Student: The target is an SprT-like domain-containing protein, with this sequence: MMIEFENIRSVKFQDLICDVMEFGRKKLFPRHKHVYINIIAMRNKGVYGDCMYEDDRDFTIRFDTTLSQKEIVTTLLHELVHVKQYLYKEEMDYDLPYEKRPHEIEALVKEKQLTEAYYGQT

The starting binder is a nanobody, numbered sequentially along its chain: DVQLQESGGGLVQAGGSLRLSCAASGSIDRLFAIGWWRQAPGKEREFVARIVNQSVTVLADSVKGRFTISIDSAENTLALQMNRLKPEDTAVYYCFASRGGDYWGQGTQVTVSS

Computed backbone of the complex, before any changes:
Amino acid sequence: MMIEFENIRSVKFQDLICDVMEFGRKKLFPRHKHVYINIIAMRNKGVYGDCMYEDDRDFTIRFDTTLSQKEIVTTLLHELVHVKQYLYKEEMDYDLPYEKRPHEIEALVKEKQLTEAYYGQT
Amino acid sequence: DVQLQESGGGLVQAGGSLRLSCAASGSIDRLFAIGWWRQAPGKEREFVARIVNQSVTVLADSVKGRFTISIDSAENTLALQMNRLKPEDTAVYYCFASRGGDYWGQGTQVTVSS
Repeated sequence: MMIEFENIRSVKFQDLICDVMEFGRKKLFPRHKHVYINIIAMRNKGVYGDCMYEDDRDFTIRFDTTLSQKEIVTTLLHELVHVKQYLYKEEMDYDLPYEKRPHEIEALVKEKQLTEAYYGQT
Repeated sequence: DVQLQESGGGLVQAGGSLRLSCAASGSIDRLFAIGWWRQAPGKEREFVARIVNQSVTVLADSVKGRFTISIDSAENTLALQMNRLKPEDTAVYYCFASRGGDYWGQGTQVTVSS
């Protein structure tokens, strides 16, 4: 996995993010080791974060700069579920309300499980 | 504690290539992060490349597409392959490792002539 950072200058914080992302990759898509992710800290009015497919195996993940570190970890794990859904070409139904979309329901369930597992491994 | 020893620095013409190596006294597999920083004369030390958790690669924008970082687990070494070198790549290159604390090598000089 290769990660690029925008608007995140702390190396210690970048390395925490790298650790979280590798933890999530191993749990969600262990066979896809060659994934490129640009991680951007920016204000995201109305959302904690998002995930955008760019090209090939390249993704952009954004998170809101007002989030706590734990909220950022949870958000990153949530957005990795979307990376997994894309890599496995899972069907997405954008016609439903956000909270009823099958892929968002999966992401919300898995983010909780992964966040608890990440902080419980210490 | 971790001891780090760099090698492979030298003089090269612009457009050329160099391969830096860093030997670690302990297993690289036990390190949280390992990588390269550089310092040009009169400038602050700047990040070049690192590997976090033996798997996640991070590169500085200035070296993307030109430099490749890798771990040789069998030799217990870190490598930096530097291609299409530019005069602005001229610096002392330091191996860096993190495991609870920060550890630095002595540095190796890279000089890129025009």

Tutor: All structures and binding effects here are model predictions, not experimental findings.

Student: The first candidate has Ala33→Pro in the binder's CDR1 loop and Ser55→Asn in CDR2. Ala33 grazes target Asp15, while Ser55 rests against target Glu22 and hydrogen-bonds to it. Does predicted binding drop?

Tutor: Yes, it drops, so the starting design stays the parent. Asn55 keeps the Glu22 contacts and adds a backbone hydrogen bond to target Met1, and Pro33 still only grazes Asp15. Other contacts form, but binder Phe32 leaves target Asp15 and Asp19, and binder Trp37 leaves target Val11. Rigid proline may shift neighboring Phe32, though either mutation could be responsible.

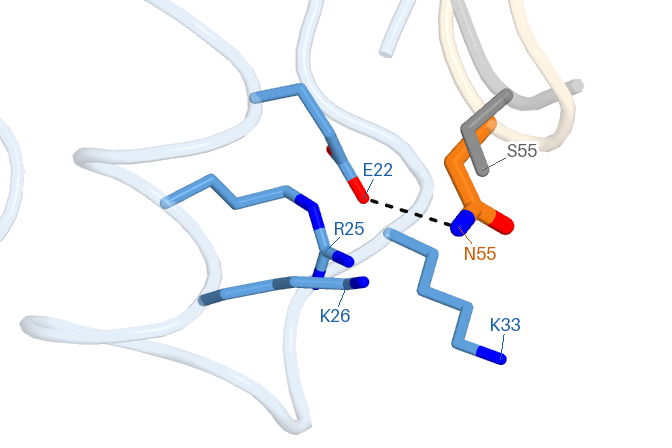
Ser55→Asn, with the old side chain gray, the new one orange, and target Glu22, Arg25, Lys26 and Lys33 blue. Only one of the repeated predictions is pictured each time, with dashes for its possible hydrogen bonds; the description keeps to bonds found in a majority of the models.

Student: Binder Asn53, in CDR2, hydrogen-bonds to Asp19 on the target's helix. Is binding gained or reduced with Asn53→Ser?

Tutor: Gained, in the prediction, and this becomes the parent. Ser53 keeps that hydrogen bond, while binder Trp37 and Ser55 lose their packing against target Val11 and Glu22, respectively. The contacts don't explain the gain, but a compact hydroxyl may reach the carboxylate with less strain than an amide.

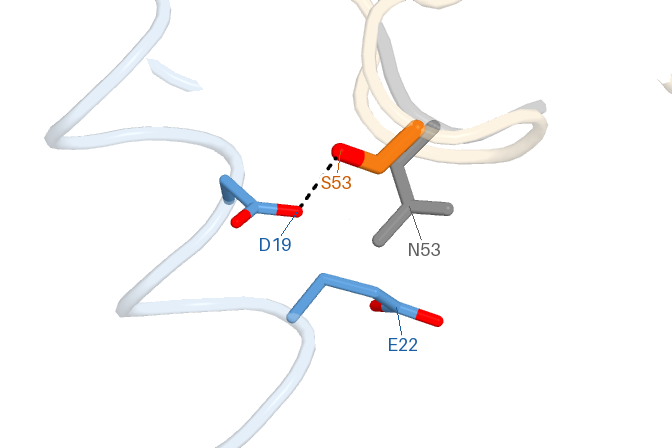
Asn53→Ser beside target Asp19 and Glu22.

Student: Binder Phe32, in CDR1, lies against target Asp15 and Asp19, and Val58, in CDR2, against target Phe5. What is the expected outcome of Phe32→Thr with Val58→Leu?

Tutor: Binding is likely far weaker than the parent's, and no reliable bound arrangement emerges. Threonine may cover too little of the helix, or leucine may crowd the target's strand at Phe5. The effects can't be separated.

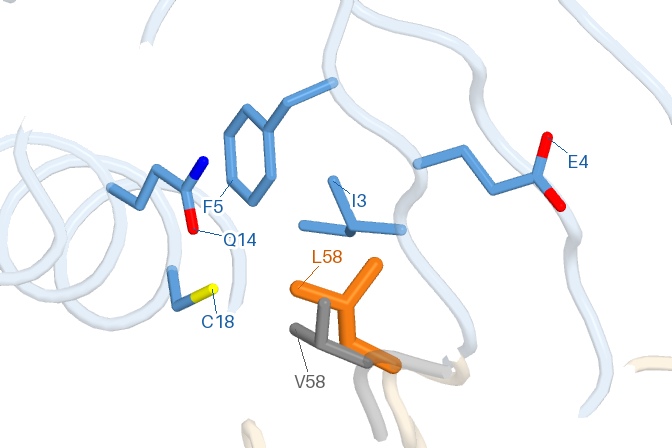
Val58→Leu superimposed on the parent's pose, near target Ile3, Phe5 and Cys18.

Student: Binder Val56, in CDR2, nestles among target Ile3, Cys18 and Glu22. Can Val56→Ala out-bind the parent?

Tutor: No, it is predicted to fall far short, with no dependable placement on the target. This mutation comes alone, so the loss belongs to position 56. Valine probably fills a space between the target's strand and helix, which alanine's lone methyl group leaves partly empty.

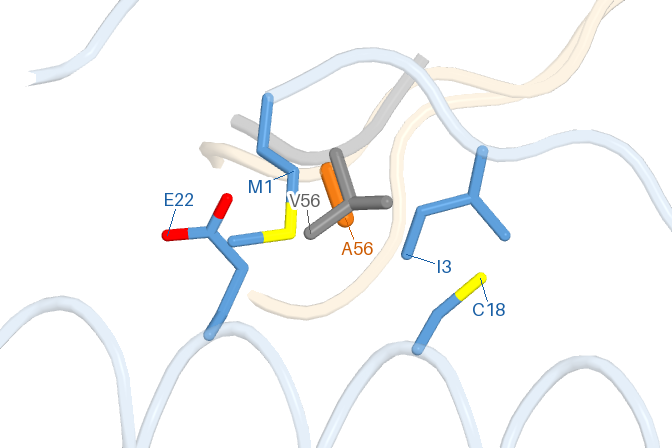
Val56→Ala among target Met1, Ile3, Cys18 and Glu22.

Student: Judge Arg50→Tyr with Leu59→Ile, both in CDR2. Arg50 hydrogen-bonds to target Gln14 and forms a salt bridge with target Asp15, while Leu59 leans on target Met2. Does binding drop?

Tutor: Yes, predicted binding drops steeply, and the binder's position becomes uncertain. Tyrosine has no positive charge to pair with Asp15, which is a plausible cause, although isoleucine's different branching could also matter.

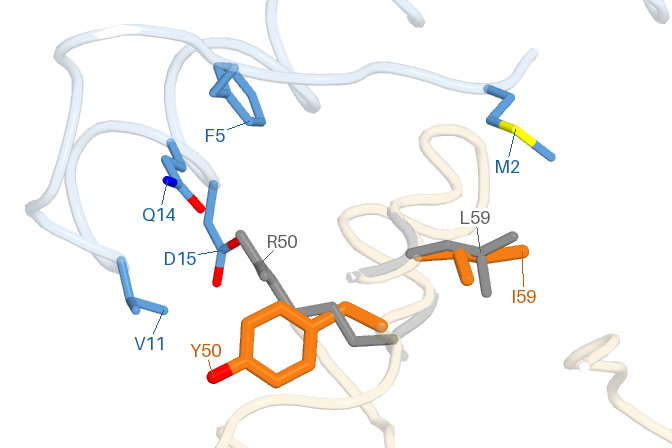
Arg50→Tyr and Leu59→Ile overlaid on the parent's pose, with target Met2, Gln14 and Asp15.

Student: In the parent, Ser55 hydrogen-bonds to target Glu22 and Val58 touches target Phe5. Is binding gained or reduced with Ser55→His and Val58→Phe?

Tutor: Greatly reduced, according to the model, which finds no convincing complex. Both mutations put rings in place of small side chains, so crowding is a reasonable guess. An aromatic residue on the target doesn't guarantee room for another beside it.

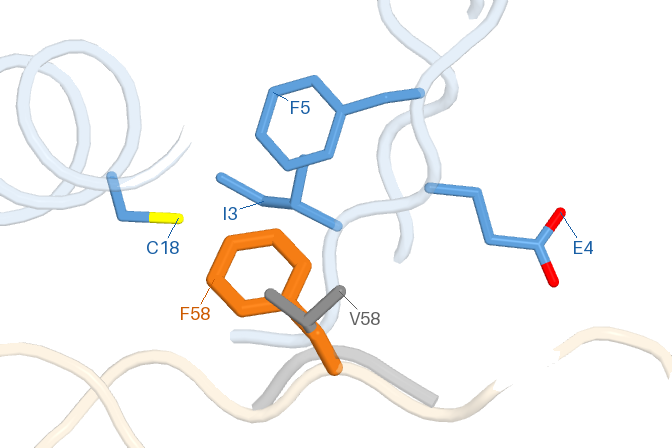
Val58→Phe placed on the parent's pose, near target Ile3, Glu4, Phe5 and Cys18.

Student: What should I expect from Val56→Ile with Leu59→Asn? The valine contacts target Ile3, Cys18 and Glu22, and the leucine contacts target Met2.

Tutor: Predicted binding is impaired relative to the parent. Ile56 keeps valine's partners and also reaches target Met1, but Asn59 only brushes target Met2 and Ile3. Losing leucine's hydrophobic contact may outweigh the addition, or isoleucine may be a little too large for its space.

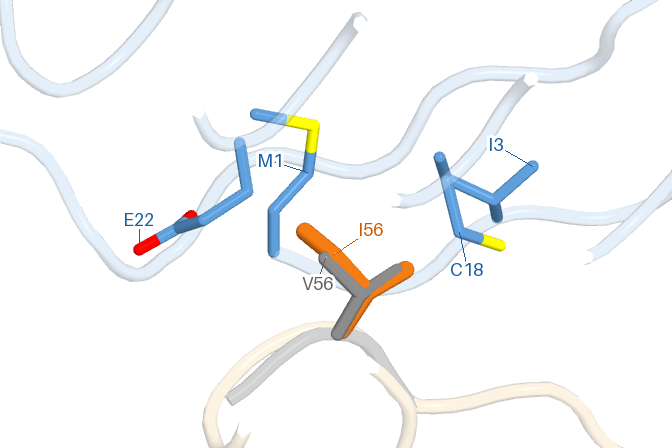
Val56→Ile with target Met1, Ile3, Cys18 and Glu22.

Student: Binder Ser53 and Ser55 hydrogen-bond to target Asp19 and Glu22, respectively. Can a candidate with Ser53→Asn and Ser55→Glu out-bind the parent?

Tutor: No, it falls short in the prediction. Asn53 still bonds to Asp19. Glu55 gains a backbone hydrogen bond to target Met1, but trades the bond to Glu22 for a close approach of two negative charges. That repulsion probably adds to the cost of undoing the earlier gain at position 53.

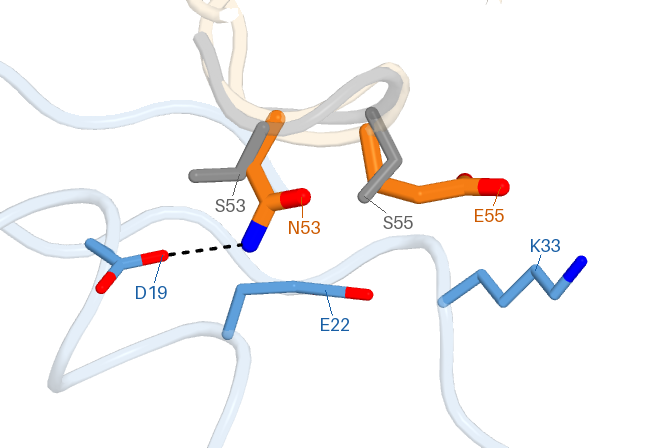
Ser55→Glu and Ser53→Asn near target Asp19, Glu22 and Lys33.

Student: Consider Arg50→Ala with Val52→Leu. Arg50 engages target Gln14 and Asp15, and Val52, also in CDR2, sits against target Asp15 and Cys18. Does binding drop?

Tutor: Yes, computed binding drops sharply, leaving no trustworthy pose. Alanine can supply neither the salt bridge nor the side-chain hydrogen bond, and leucine may be too long to fit against the helix. Either could account for the loss.

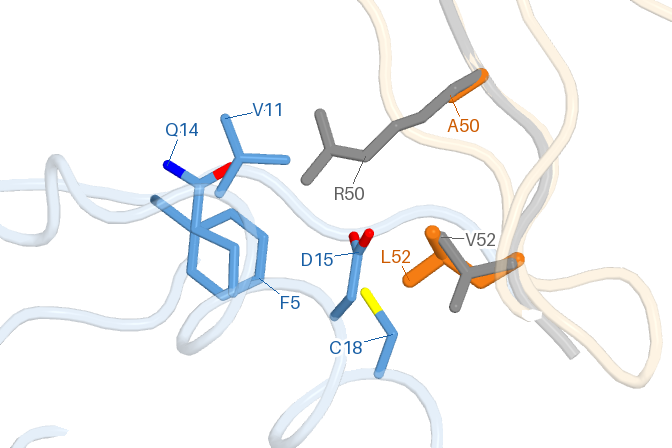
Val52→Leu and Arg50→Ala superimposed on the parent's pose, with target Gln14, Asp15 and Cys18.

Student: Is binding gained or reduced with Phe32→Tyr and Arg50→Lys? Phe32 covers target Asp15 and Asp19, while Arg50 pairs with target Gln14 and Asp15.

Tutor: Reduced, by a wide predicted margin. Yet Lys50 retains both the hydrogen bond and the salt bridge, and Tyr32 keeps its packing while adding a hydrogen bond to the backbone of Asp15. The contacts don't explain this result. Perhaps lysine bridges its partners less well than arginine's broad guanidinium group, or the tyrosine hydroxyl is costly to bury.

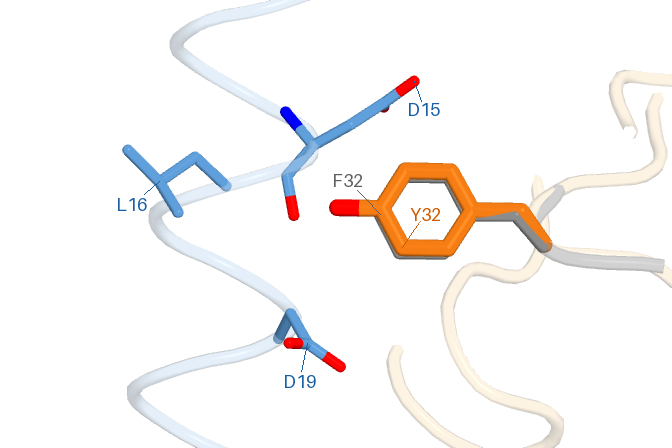
Phe32→Tyr beside target Asp15, Leu16 and Asp19.

Student: Give me the expected outcome of Arg50→Tyr with Ser53→Thr. The arginine bonds to target Gln14 and Asp15, and the serine to target Asp19.

Tutor: Binding is expected to be severely impaired, and the model cannot settle on a complex. Threonine preserves a hydroxyl, whereas tyrosine removes a charge. Both candidates carrying Tyr50 fare badly, which points toward the lost arginine, though neither isolates it.

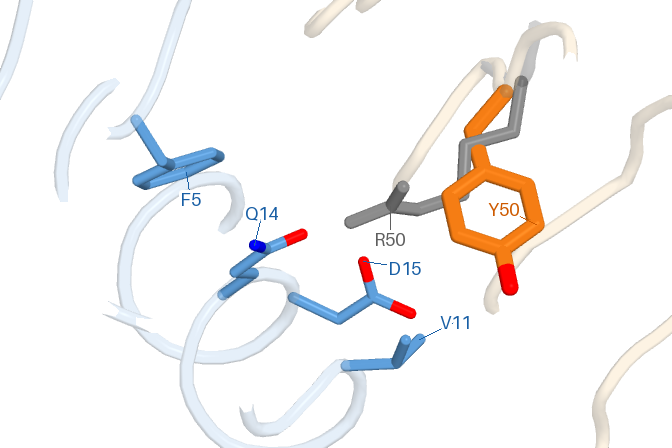
Arg50→Tyr overlaid on the parent's pose, near target Phe5, Val11, Gln14 and Asp15.

Student: Binder Ala33 just skims target Asp15, and Gln54, in CDR2, has no lasting contact with the target. Can Ala33→Val with Gln54→Asn out-bind the parent?

Tutor: Yes, it is predicted to, and both mutations carry forward. Val33 still only skims Asp15, and Asn54 has no regular partner, although binder Ser55 regains its packing against target Glu22. The benefit may come indirectly, through loop shape, and can't be assigned to either mutation.

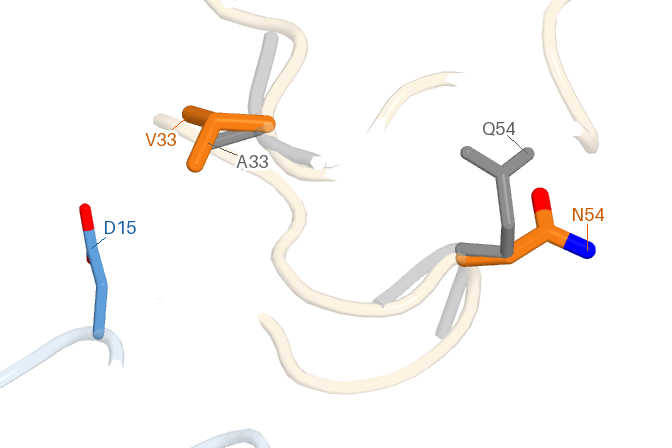
Ala33→Val and Gln54→Asn with target Asp15.

Student: Now judge Val33→Arg with Val56→Phe. Val33 lightly touches target Asp15, and Val56 sits among target Ile3, Cys18 and Glu22. Does binding drop?

Tutor: Yes, modelled binding drops a long way, with no credible docked structure. Phenylalanine probably overfills the space that valine occupies. Arginine could in principle attract Asp15, but its bulk may be hard to accommodate too.

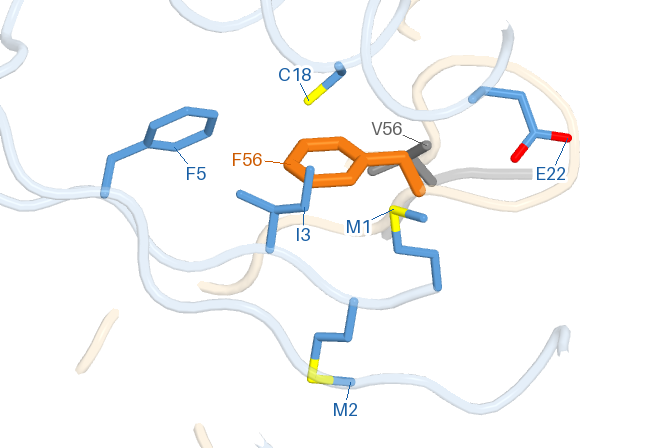
Val56→Phe placed on the parent's pose, among target Ile3, Phe5, Cys18 and Glu22.

Student: Binder Arg30, in CDR1, has no consistent target contact, while Thr57, in CDR2, makes backbone-to-backbone hydrogen bonds with target Met1 and Ile3. Is binding gained or reduced with Arg30→Ser and Thr57→Ile?

Tutor: Gained, by the model's estimate, making this the new parent. Ile57 preserves the backbone bonds and adds packing against target Met2, while Ser30 remains without a steady partner. Isoleucine favors an extended strand, as threonine does, but offers methionine a more hydrophobic surface. That is a plausible reason, though Ser30 may contribute.

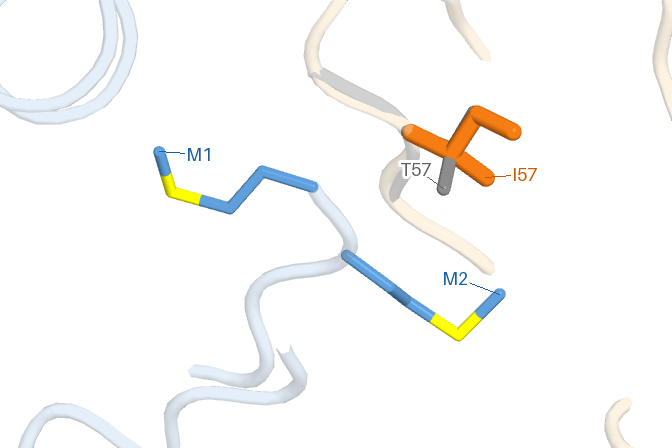
Thr57→Ile beside target Met1 and Met2.

Student: What is expected of Val52→Phe with Ser55→Thr? Val52 meets target Asp15 and Cys18, and Ser55 both touches and hydrogen-bonds to target Glu22.

Tutor: Predicted binding is much poorer than the parent's. Phe52 extends its contacts to target Asp19, but binder Phe32 loses its packing on the helix and binder Ser53 loses its bond to Asp19. Thr55 touches Glu22 without hydrogen-bonding. The new ring seems to displace useful neighbors, and the lost bond at 55 may compound the damage.

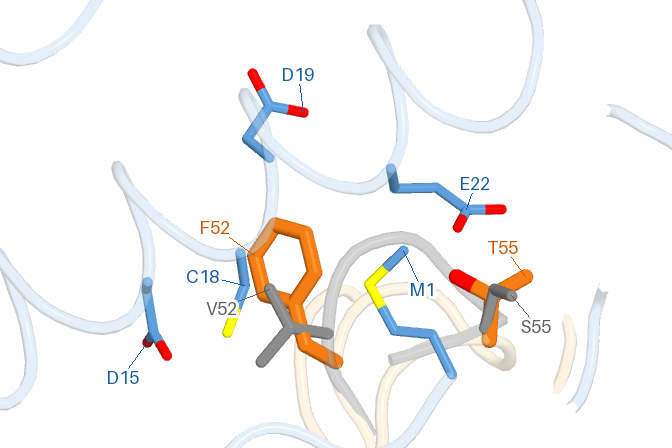
Val52→Phe and Ser55→Thr with target Asp15, Cys18, Asp19 and Glu22.

Student: Binder Ser53 bonds to target Asp19 and now also touches target Glu22. Binder Ile57 pairs with the backbone of target Met1 and Ile3 and rests on Met2. Can Ser53→His with Ile57→Tyr out-bind the parent?

Tutor: No, its computed binding falls far short. Both new residues keep those contacts, and binder Ser55 even adds a backbone bond to target Met1, so the contacts leave the loss unexplained. The larger rings may fit only with strain.

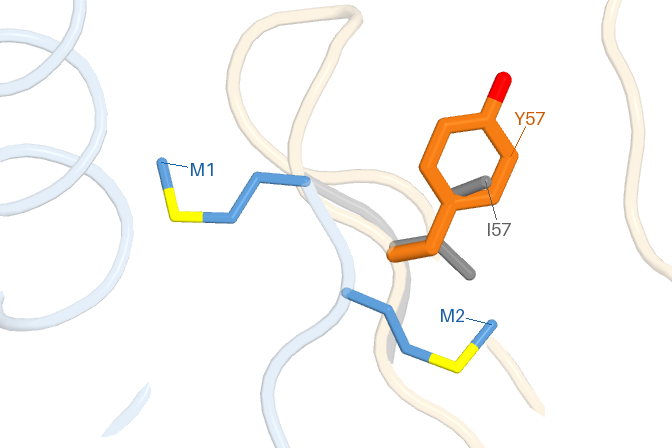
Ile57→Tyr next to target Met1 and Met2.

Student: Take Arg50→Asn with Val56→His. Arg50 holds target Gln14 and Asp15, and Val56 contacts target Ile3, Cys18 and Glu22. Does binding drop?

Tutor: Yes, the predicted drop is large, and no bound pose is reliable. Asparagine is short and neutral, so it cannot replace the salt bridge, while histidine brings a polar ring into a partly hydrophobic space. Both may contribute.

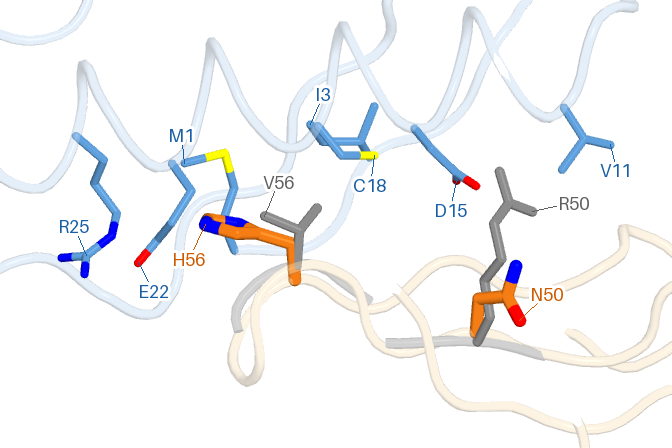
Val56→His and Arg50→Asn superimposed on the parent's pose, with target Ile3, Asp15, Cys18 and Glu22.

Student: Which design comes out best overall?

Tutor: The one carrying Arg30→Ser, Ala33→Val, Asn53→Ser, Gln54→Asn and Thr57→Ile. It is predicted to bind far better than the start, with a confidently modelled interface. Its sequence is: DVQLQESGGGLVQAGGSLRLSCAASGSIDSLFVIGWWRQAPGKEREFVARIVSNSVIVLADSVKGRFTISIDSAENTLALQMNRLKPEDTAVYYCFASRGGDYWGQGTQVTVSS

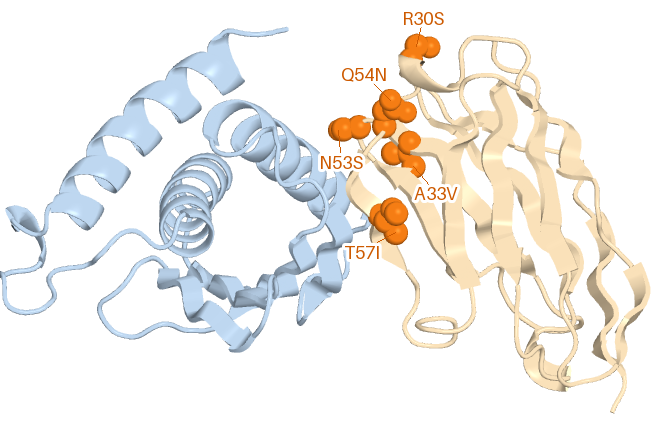
The final complex, with the target pale blue, the binder pale orange, and side chains that differ from the start as orange spheres.

Student: So what does this target want from a binder?

Tutor: The predictions favor a CDR2 that grips both the target's N-terminal strand and its acidic helix. Along the strand, binder Ile57 pairs its backbone with target Met1 and Ile3, and joins binder Leu59 in hydrophobic contact with target Met2. Binder Val58 meets target Phe5, and framework Lys64 forms a salt bridge with target Glu4. Between strand and helix, binder position 56 seems to need a valine-sized hydrophobic group.

On the helix, the predictions favor binder Arg50 for target Gln14 and Asp15, binder Phe32 and Val52 for packing, and small serine hydroxyls at 53 and 55 for target Asp19 and Glu22.

They disfavor shrinking binder Val56. With less certainty, because those mutations come in pairs, they also disfavor replacing Arg50, even with lysine, putting a negative charge at 55, or introducing rings at 52, 53 or 55 through 58. Extra contacts alone don't ensure better predicted binding, and compact side chains that preserve their neighbors' interactions tend to fare best.